Designing an antibody against an ArnR1-like winged helix-turn-helix domain

The chemical problem was to cover a surface where nonpolar side chains and backbone groups lay among several arginines and an aspartate. Burying the former can pay, but burying a charge without a partner is usually costly. The target was an ArnR1-like winged helix-turn-helix domain-containing protein from a Candidatus Bathyarchaeota archaeon, and the binder was an antibody Fv.

Target sequence: MVRRAKRSRYDIYADVLDAIRRNAPCTLTRASYGARMPLDRAREVVRKLLGAGLIDVVLIGGRRHYVLTPRGAEFLELYRRLKALLAPIERSH

Starting design: VH: QVQLVQSGAEVKKPGASVKVSCKASGYISIFSYIHWVRQAPGQGLEWMGWINLFNGGTNYTQMFQGRVTMTRDTSISTAYMEVSRLRSDDTAVYYCAREDLESLDLIAMDVWGKGTTVTVSS VL: QSALTQPPSASGSPGQSVTISCTGTSSDTGYEQIISWYQQHPGKAPKLMIYENTKRPSGVPDRFSGSKSGNTASLTVSGLQAEDEADYYCSSKVGPSLYVFGGGTKLTVL

In silico complex, binder last:
Amino acid sequence: MVRRAKRSRYDIYADVLDAIRRNAPCTLTRASYGARMPLDRAREVVRKLLGAGLIDVVLIGGRRHYVLTPRGAEFLELYRRLKALLAPIERSH
Amino acid sequence: QVQLVQSGAEVKKPGASVKVSCKASGYISIFSYIHWVRQAPGQGLEWMGWINLFNGGTNYTQMFQGRVTMTRDTSISTAYMEVSRLRSDDTAVYYCAREDLESLDLIAMDVWGKGTTVTVSS
Amino acid sequence: QSALTQPPSASGSPGQSVTISCTGTSSDTGYEQIISWYQQHPGKAPKLMIYENTKRPSGVPDRFSGSKSGNTASLTVSGLQAEDEADYYCSSKVGPSLYVFGGGTKLTVL
């Protein structure tokens, strides 16, 4: 895996949000794997995403699962558009 | 310990507006909903909506059909709820209540204000 | 879409157990309802008694217990005491962002 460059805060949020979208409704463990971070780190990010209104929690079989809110989906769309605009600069090697 | 301190009782005429304040005394996480819940005399609790203190986003019940506006001022830890075009059936006690969004335990509305009585008389 | 039905009243004698039901309907979201229970004495604000279907906040006696089976949640008050006489409301978080209250149950201690 080639994630040697340090992820910005927005990259981290996008990775977790994308993991939740891809695996919705998504457990914390699946979000941790999908965003390639330790479980404790994923828990901290999920708490912030919940508080910021980008994700919400639902119960399935008595277990907590996460889903995107409309604001969370909007964040991912805006993030992808931003990254696309910057792609020529970020490929400078 | 957190307390929610609400503004005092209001008497209004039909067609007027009322704005109720809800100030947190003590620490409240900015990652919280402030819910507004009303209770008409002799009636049950009716959920009106919430405001997210972090982003200012709101969600209102359909019954108010654009008559409710919820705002907040995080610098003074205060949420506001305004009802316009008041009718006599808006006479109720209006409560604010906190839900902590940062908790993974879904604590629900765990801290309540004492309520603000709004009387709409013709 | 979402409605919560409670009996309008319930009663019991001191020391008995009383169960109050809260029945919802399935929503279009497909998610389980997340049920909370609130106690309200006359002239007072509601107090949270049960959250997330079964959990008690700190300071709520363990004689208050919550359960849920399908679309029906229950609040059981065991060892009934005079101060338990109050109105009880269930509330549902129905998927993301939506909340509703039941109509309330007046609990009388005989």

All structures and binding effects here came from model predictions, and experiments might show otherwise. Numbering runs sequentially along each chain. Antibody residues are marked heavy or light, and unmarked residues are the target's. Each variant was compared with the working design, the best found up to that point.

Variant 1. Heavy G57S + L104M had an essentially neutral predicted effect and was not kept. Heavy Met104 lay against Arg43 and Arg47 as leucine had, though without the backbone hydrogen bond to Arg64. Heavy Ser57, like glycine, only grazed Arg71.

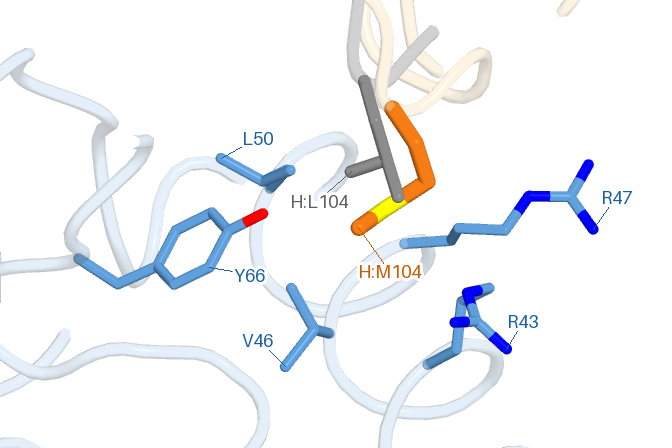
Heavy L104M near Arg43 and Arg47, with the old side chain gray, the new one orange and target residues blue. In every panel, a dashed line is a polar contact in that particular model; the text follows the consensus of the predictions, so the two can differ.

Variant 2. For light Y31F + K55G + S97F, the predicted effect was negative. Light Phe31 reached Ile60 as well as Val58, light Phe97 added packing on Asp56 and Thr69, and light K55G removed a positive charge near Arg64. These apparent gains left the decline unexplained, although heavy Leu106 did lose contact with Val57.

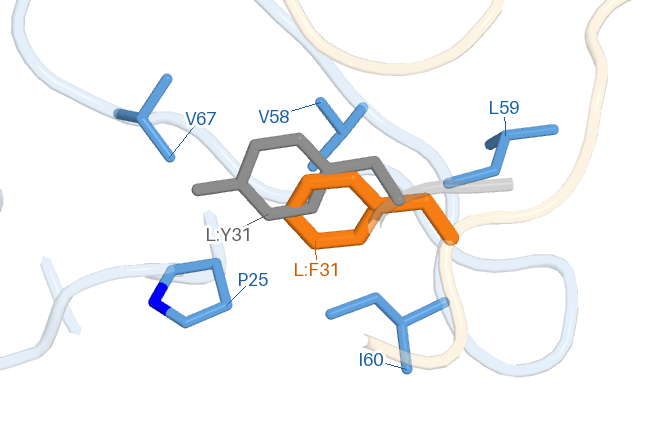
Light Y31F beside Val58 and Ile60.

Variant 3. Light V94R + G95L + P96L had a positive predicted effect and became the working design. Light Pro96 had rested on Asp56; leucine hydrogen-bonded to it through the backbone and packed on Thr69. Unlike proline, leucine has a backbone NH to donate, which may have helped. Light Arg94 and Leu95 made only glancing contacts, and heavy Asp105 lost its salt bridge with Arg64. No mutation could be credited alone.

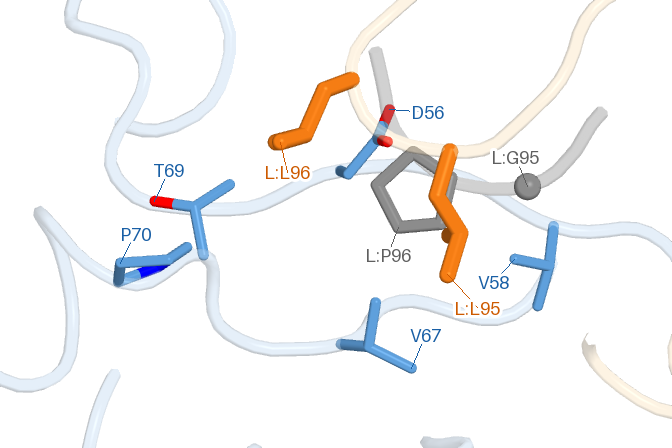
Light G95L + P96L near Asp56, Val58 and Thr69.

Variant 4. Heavy L101F + L104R with light K93Q gave a strongly negative predicted effect, and no reliable binding pose emerged. The mutations enlarged the side chain facing Gly51, put a positive charge where leucine had met Arg43 and Arg47, and removed the lysine paired with Asp56. Any of these might have contributed.

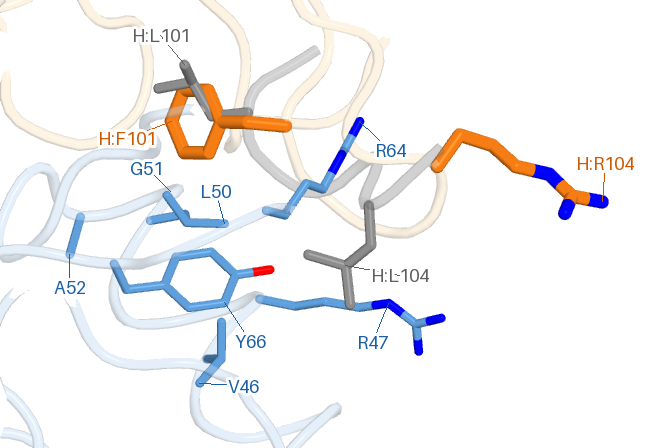
Heavy L101F + L104R near Arg47, Gly51 and Arg64, overlaid on the earlier pose.

Variant 5. Heavy F31Y with light I34Y was negative in its predicted effect. Heavy Tyr31 stayed on Gly51, while light Tyr34 spread from Leu59 onto Val57 and Val58. The broader contact did not account for the result, though burying a new hydroxyl may have carried a cost.

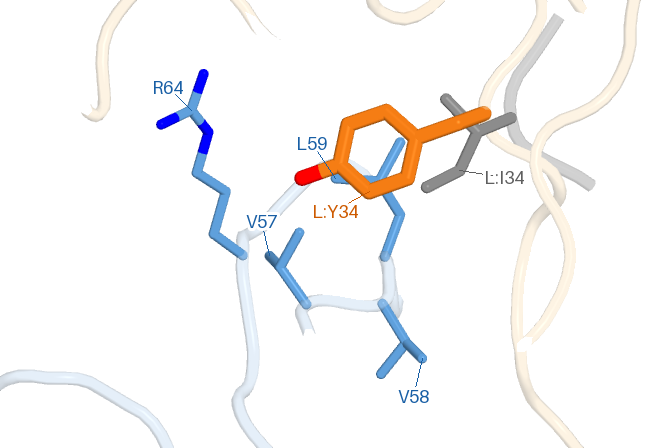
Light I34Y beside Val57, Val58 and Leu59.

Variant 6. The predicted effect of heavy F31W + F54T + E102A was negative. Heavy Trp31 still covered Gly51, and heavy Ala102 kept its contact with Arg47 while adding a backbone hydrogen bond. Heavy Thr54, however, lost the packing that phenylalanine had made on Ala52, perhaps because it was too short.

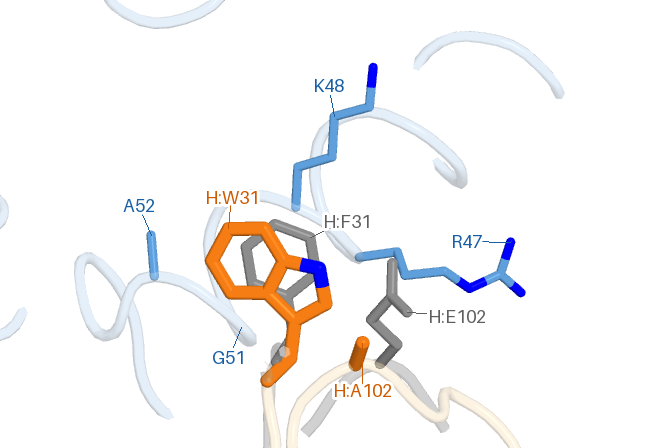
Heavy F31W + E102A near Arg47 and Gly51.

Variant 7. Heavy L101Q with light E32M produced a negative predicted effect. Light Glu32 had packed on Leu59 and Ile60 and hydrogen-bonded to the backbone of Gly61 and Gly62. Methionine, lacking a carboxylate, lost those bonds and merely brushed Val58. Heavy Gln101 also sat more loosely on Gly51, so either change could have mattered.

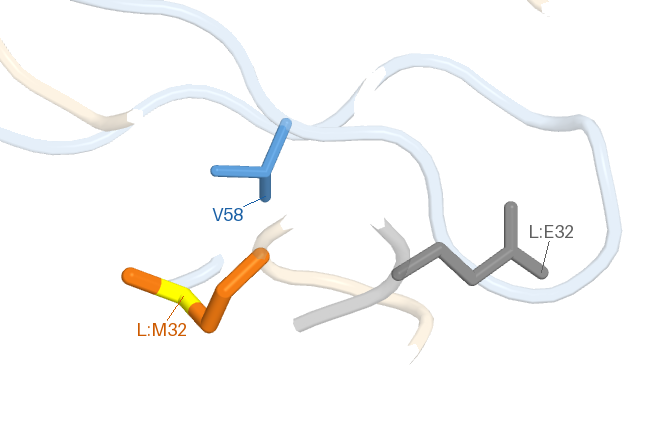
Light E32M near Val58, with the old binder overlaid on the new pose.

Variant 8. Heavy N55H with light I34L made little predicted difference and was set aside. Heavy His55 traded a hydrogen bond to the Ala52 backbone for packing on Arg71. Light Leu34 met Leu59 as isoleucine had, suggesting that either aliphatic shape could serve.

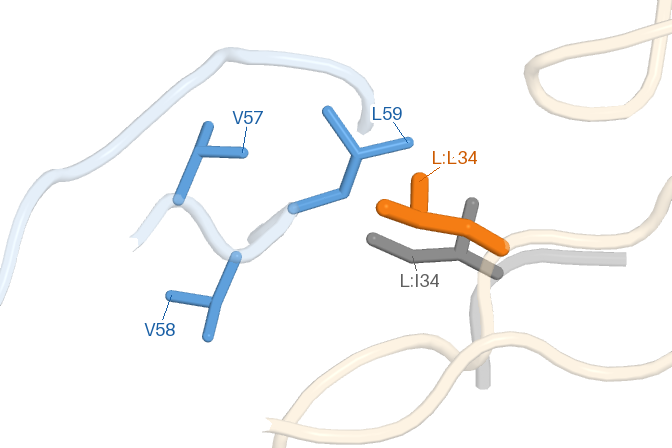
Light I34L beside Leu59.

Variant 9. With heavy F54L and light E32T + L95W, the predicted effect was negative. Heavy Leu54 retained the Ala52 contact, and light Trp95 packed on Val67 and Thr69, improving on leucine's faint touch. Light Thr32, however, lost the bonds to Gly61 and Gly62, again suggesting that glutamate's reach and charge suited that loop.

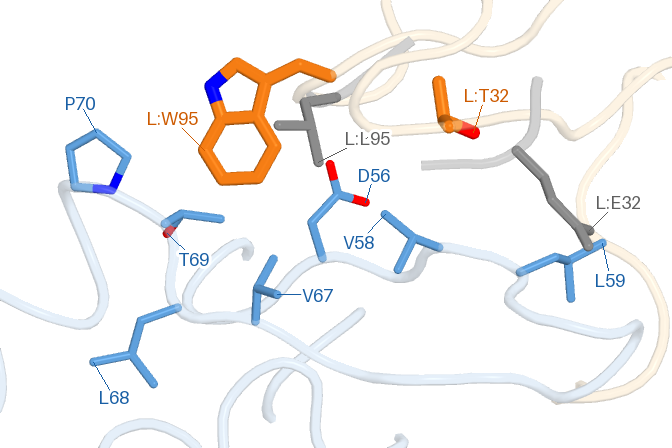
Light E32T + L95W near Val58, Leu59, Val67 and Thr69.

Variant 10. Heavy E102Q with light E52K gave a positive predicted effect and was carried forward. Where glutamate had simply packed on Arg47, heavy Gln102 formed hydrogen bonds involving the backbone of each residue. Light Lys52 replaced a salt bridge to Arg64 with a like-charge approach, ordinarily a penalty. The new bonds may have outweighed it, but the mutations were not tested separately.

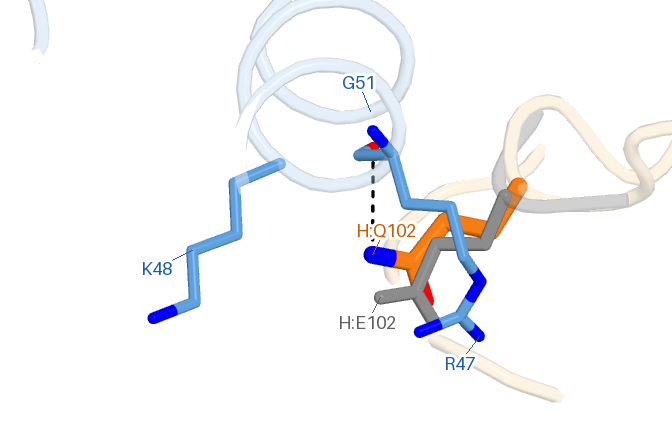
Heavy E102Q beside Arg47.

Variant 11. A large negative predicted effect followed light Y31H + I34P. Light His31 kept Val58 and Ile60 but lost tyrosine's contact with Pro25. Light Pro34 still met Leu59, yet its rigid backbone may have disturbed the loop. Light Glu32 lost its bond to Gly61, and light Lys93 its salt bridge with Asp56.

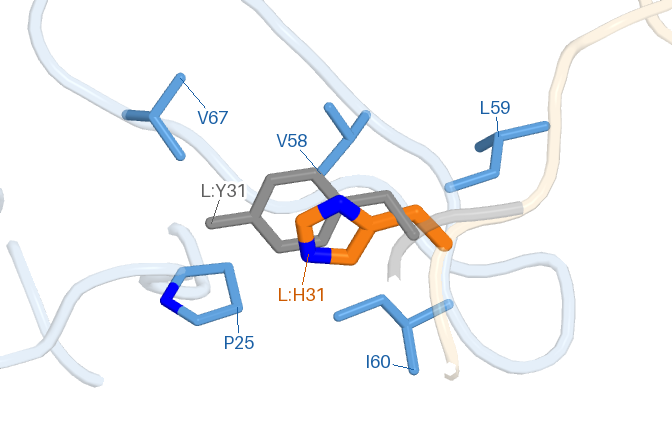
Light Y31H near Pro25, Val58 and Ile60.

Variant 12. Light R94K + L96I + S97K had a sharply negative predicted effect, leaving the pose uncertain. Light Leu96 had hydrogen-bonded to Asp56 and packed on Thr69 and Pro70, while the other two residues had scarcely touched Asp56. Isoleucine's branching near the backbone, or the added charge, may have upset the loop.

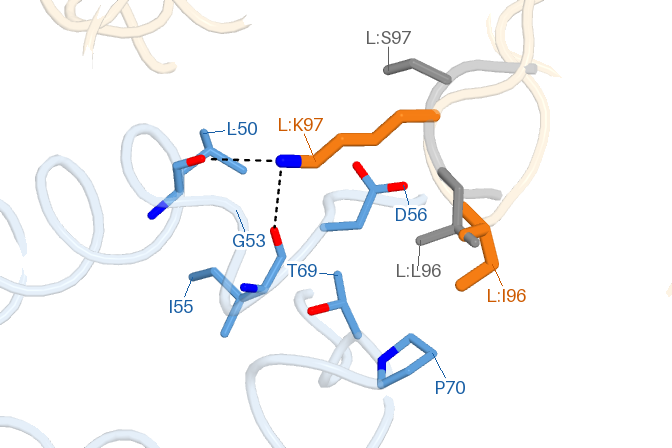
Light L96I + S97K near Asp56, Thr69 and Pro70.

Variant 13. For heavy F31M with light Y31R, the predicted effect was strongly negative. Heavy Met31 remained on Gly51, but light Arg31 kept only Val58 from the patch that tyrosine had covered. A flexible, charged side chain was probably a poor match for nonpolar Pro25 and Ile60.

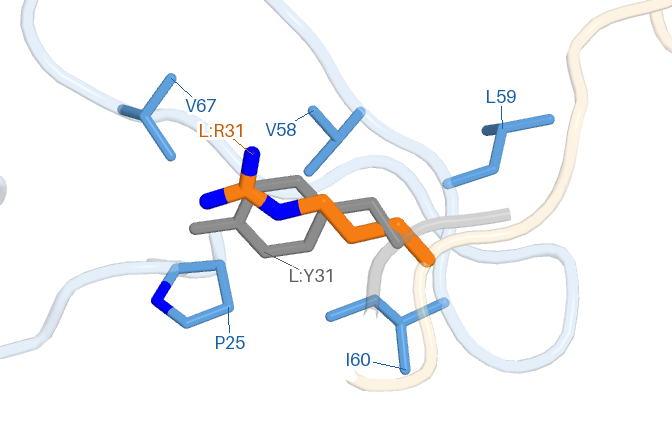
Light Y31R near Pro25, Val58 and Ile60.

Variant 14. Heavy L104I with light E32A was heavily negative in predicted effect, and the complex could not be modelled with confidence. Alanine removed the carboxylate that had bonded to Gly61 and Gly62. Isoleucine changed the shape facing Arg43 and Arg47, where unbranched methionine had been tolerated. Their separate costs remained unknown.

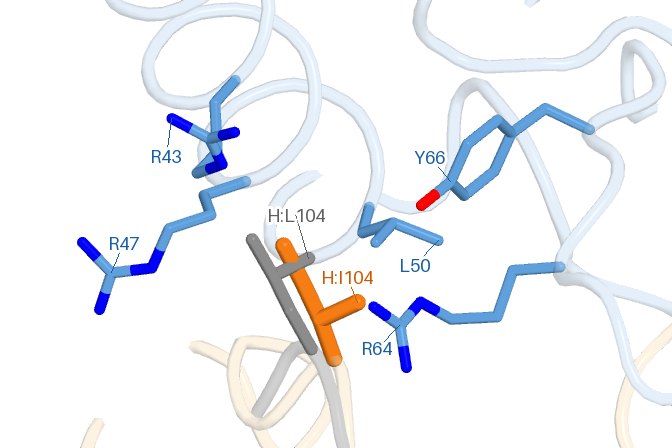
Heavy L104I near Arg43, Arg47 and Arg64.

Variant 15. Heavy L101K with light Y31H + K93T brought a large negative predicted effect. Light His31 touched only Val58, and light Thr93 lost both lysine's salt bridge with Asp56 and its bond to the Val57 backbone. Heavy Lys101 left Gly51 to pair with Asp56, and heavy Asp105 paired with Arg64, but these new bridges apparently could not compensate.

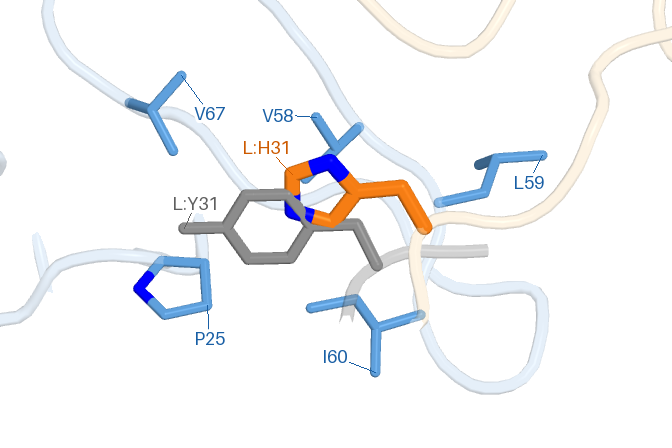
Light Y31H beside Pro25, Val58 and Ile60.

Variant 16. The predicted effect of heavy G57D + Q102D was positive, making this the working design. Heavy Asp57 formed a salt bridge with Arg71, where glycine had made no steady contact. Heavy Asp102 exchanged glutamine's hydrogen bonds for a salt bridge with Arg47, which the original glutamate had not formed. Placement therefore seemed to matter along with charge, though neither aspartate was tested alone. Heavy Phe31 also gained packing on Lys48.

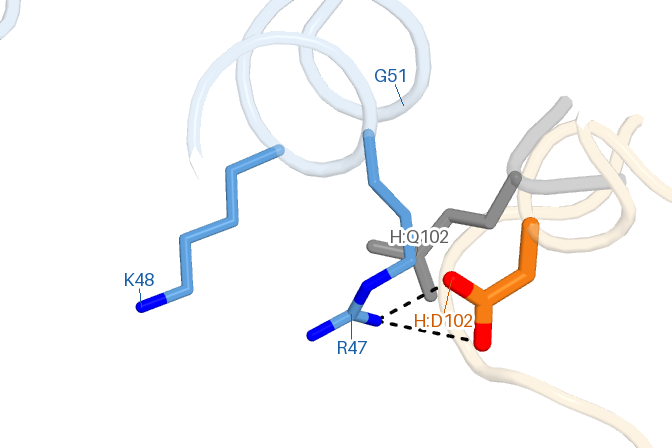
Heavy Q102D beside Arg47 and Lys48.

Variant 17. Heavy F31L + L101K with light K52E had a markedly negative predicted effect. Heavy Leu31 lost Lys48, and heavy Lys101 only skimmed Arg47, Leu50 and Gly51. Light Glu52 regained the Arg64 salt bridge but gave up packing on Leu59. Restoring that charge pair was not enough, possibly because the helix was less well covered.

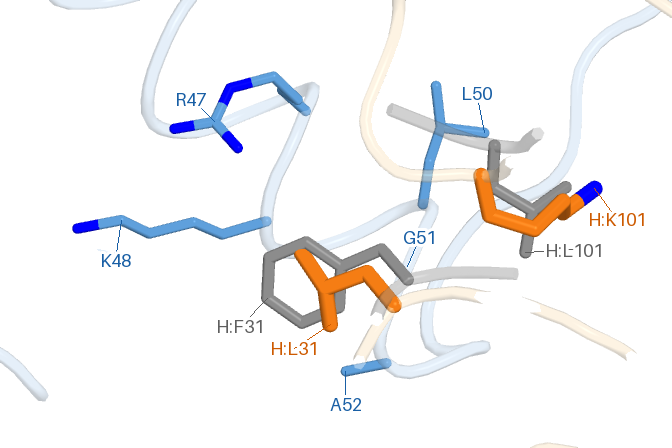
Heavy F31L + L101K near Arg47, Lys48 and Gly51.

Variant 18. Heavy F31M + F54A yielded a negative predicted effect. Heavy Met31 preserved the contacts with Lys48 and Gly51, whereas heavy Ala54 lost Ala52 and hardly reached Gly51. As with threonine earlier, a short side chain probably left this spot uncovered.

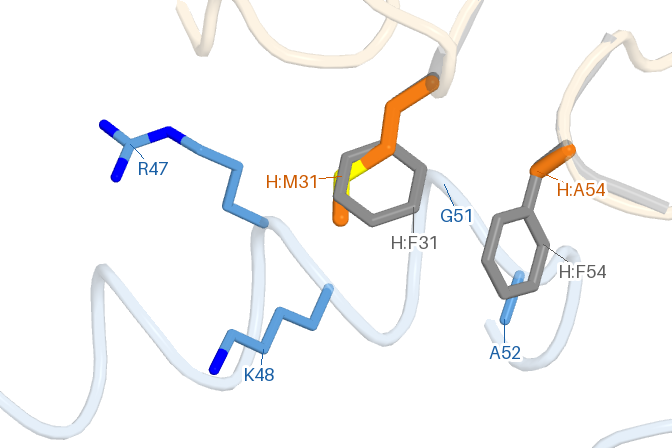
Heavy F31M + F54A near Lys48, Gly51 and Ala52.

The best design overall was variant 16, which carried heavy G57D + E102D and light E52K + V94R + G95L + P96L. It was predicted to be far better than the start, with a confidently modelled interface.

Final design: VH: QVQLVQSGAEVKKPGASVKVSCKASGYISIFSYIHWVRQAPGQGLEWMGWINLFNGDTNYTQMFQGRVTMTRDTSISTAYMEVSRLRSDDTAVYYCAREDLDSLDLIAMDVWGKGTTVTVSS VL: QSALTQPPSASGSPGQSVTISCTGTSSDTGYEQIISWYQQHPGKAPKLMIYKNTKRPSGVPDRFSGSKSGNTASLTVSGLQAEDEADYYCSSKRLLSLYVFGGGTKLTVL

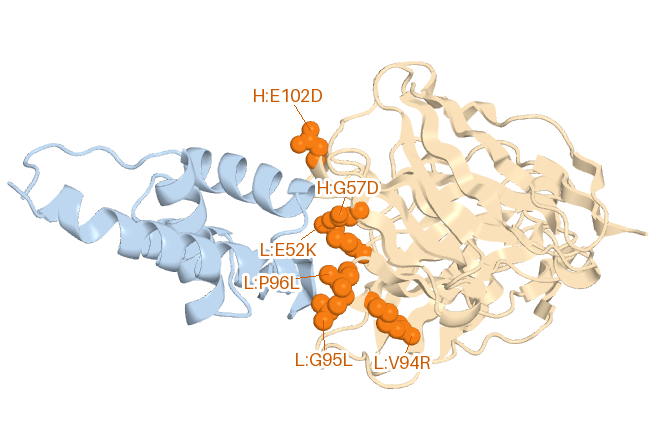
The final complex, with the target pale blue, the binder pale orange and the side chains that differ from the start as orange spheres.

Every variant combined mutations, so preferences at single positions remained inferences. On the target's helices, the predictions favored nonpolar cover bordered by acids. Heavy Phe31, Phe54 and Leu101 covered Gly51 and Ala52, heavy Leu104 lay against Arg43 and Arg47, and aspartates at heavy 57 and 102 paired with Arg71 and Arg47.

Along the target's strand and adjoining loops, they favored light Tyr31 over Pro25, Val58 and Ile60, an aliphatic residue at light 34 against Leu59, and light Glu32 bonded to the backbone of Gly61 and Gly62. Asp56 was best served by light Lys93 and the backbone of light Leu96. A salt bridge to Arg64 appeared dispensable.

The predictions argued against short side chains at heavy 54, polar or bulkier ones at heavy 101, arginine or isoleucine at heavy 104, tyrosine or proline at light 34, and replacing light Tyr31, Glu32 or Lys93. Extra contacts elsewhere did not make up for disturbing these positions.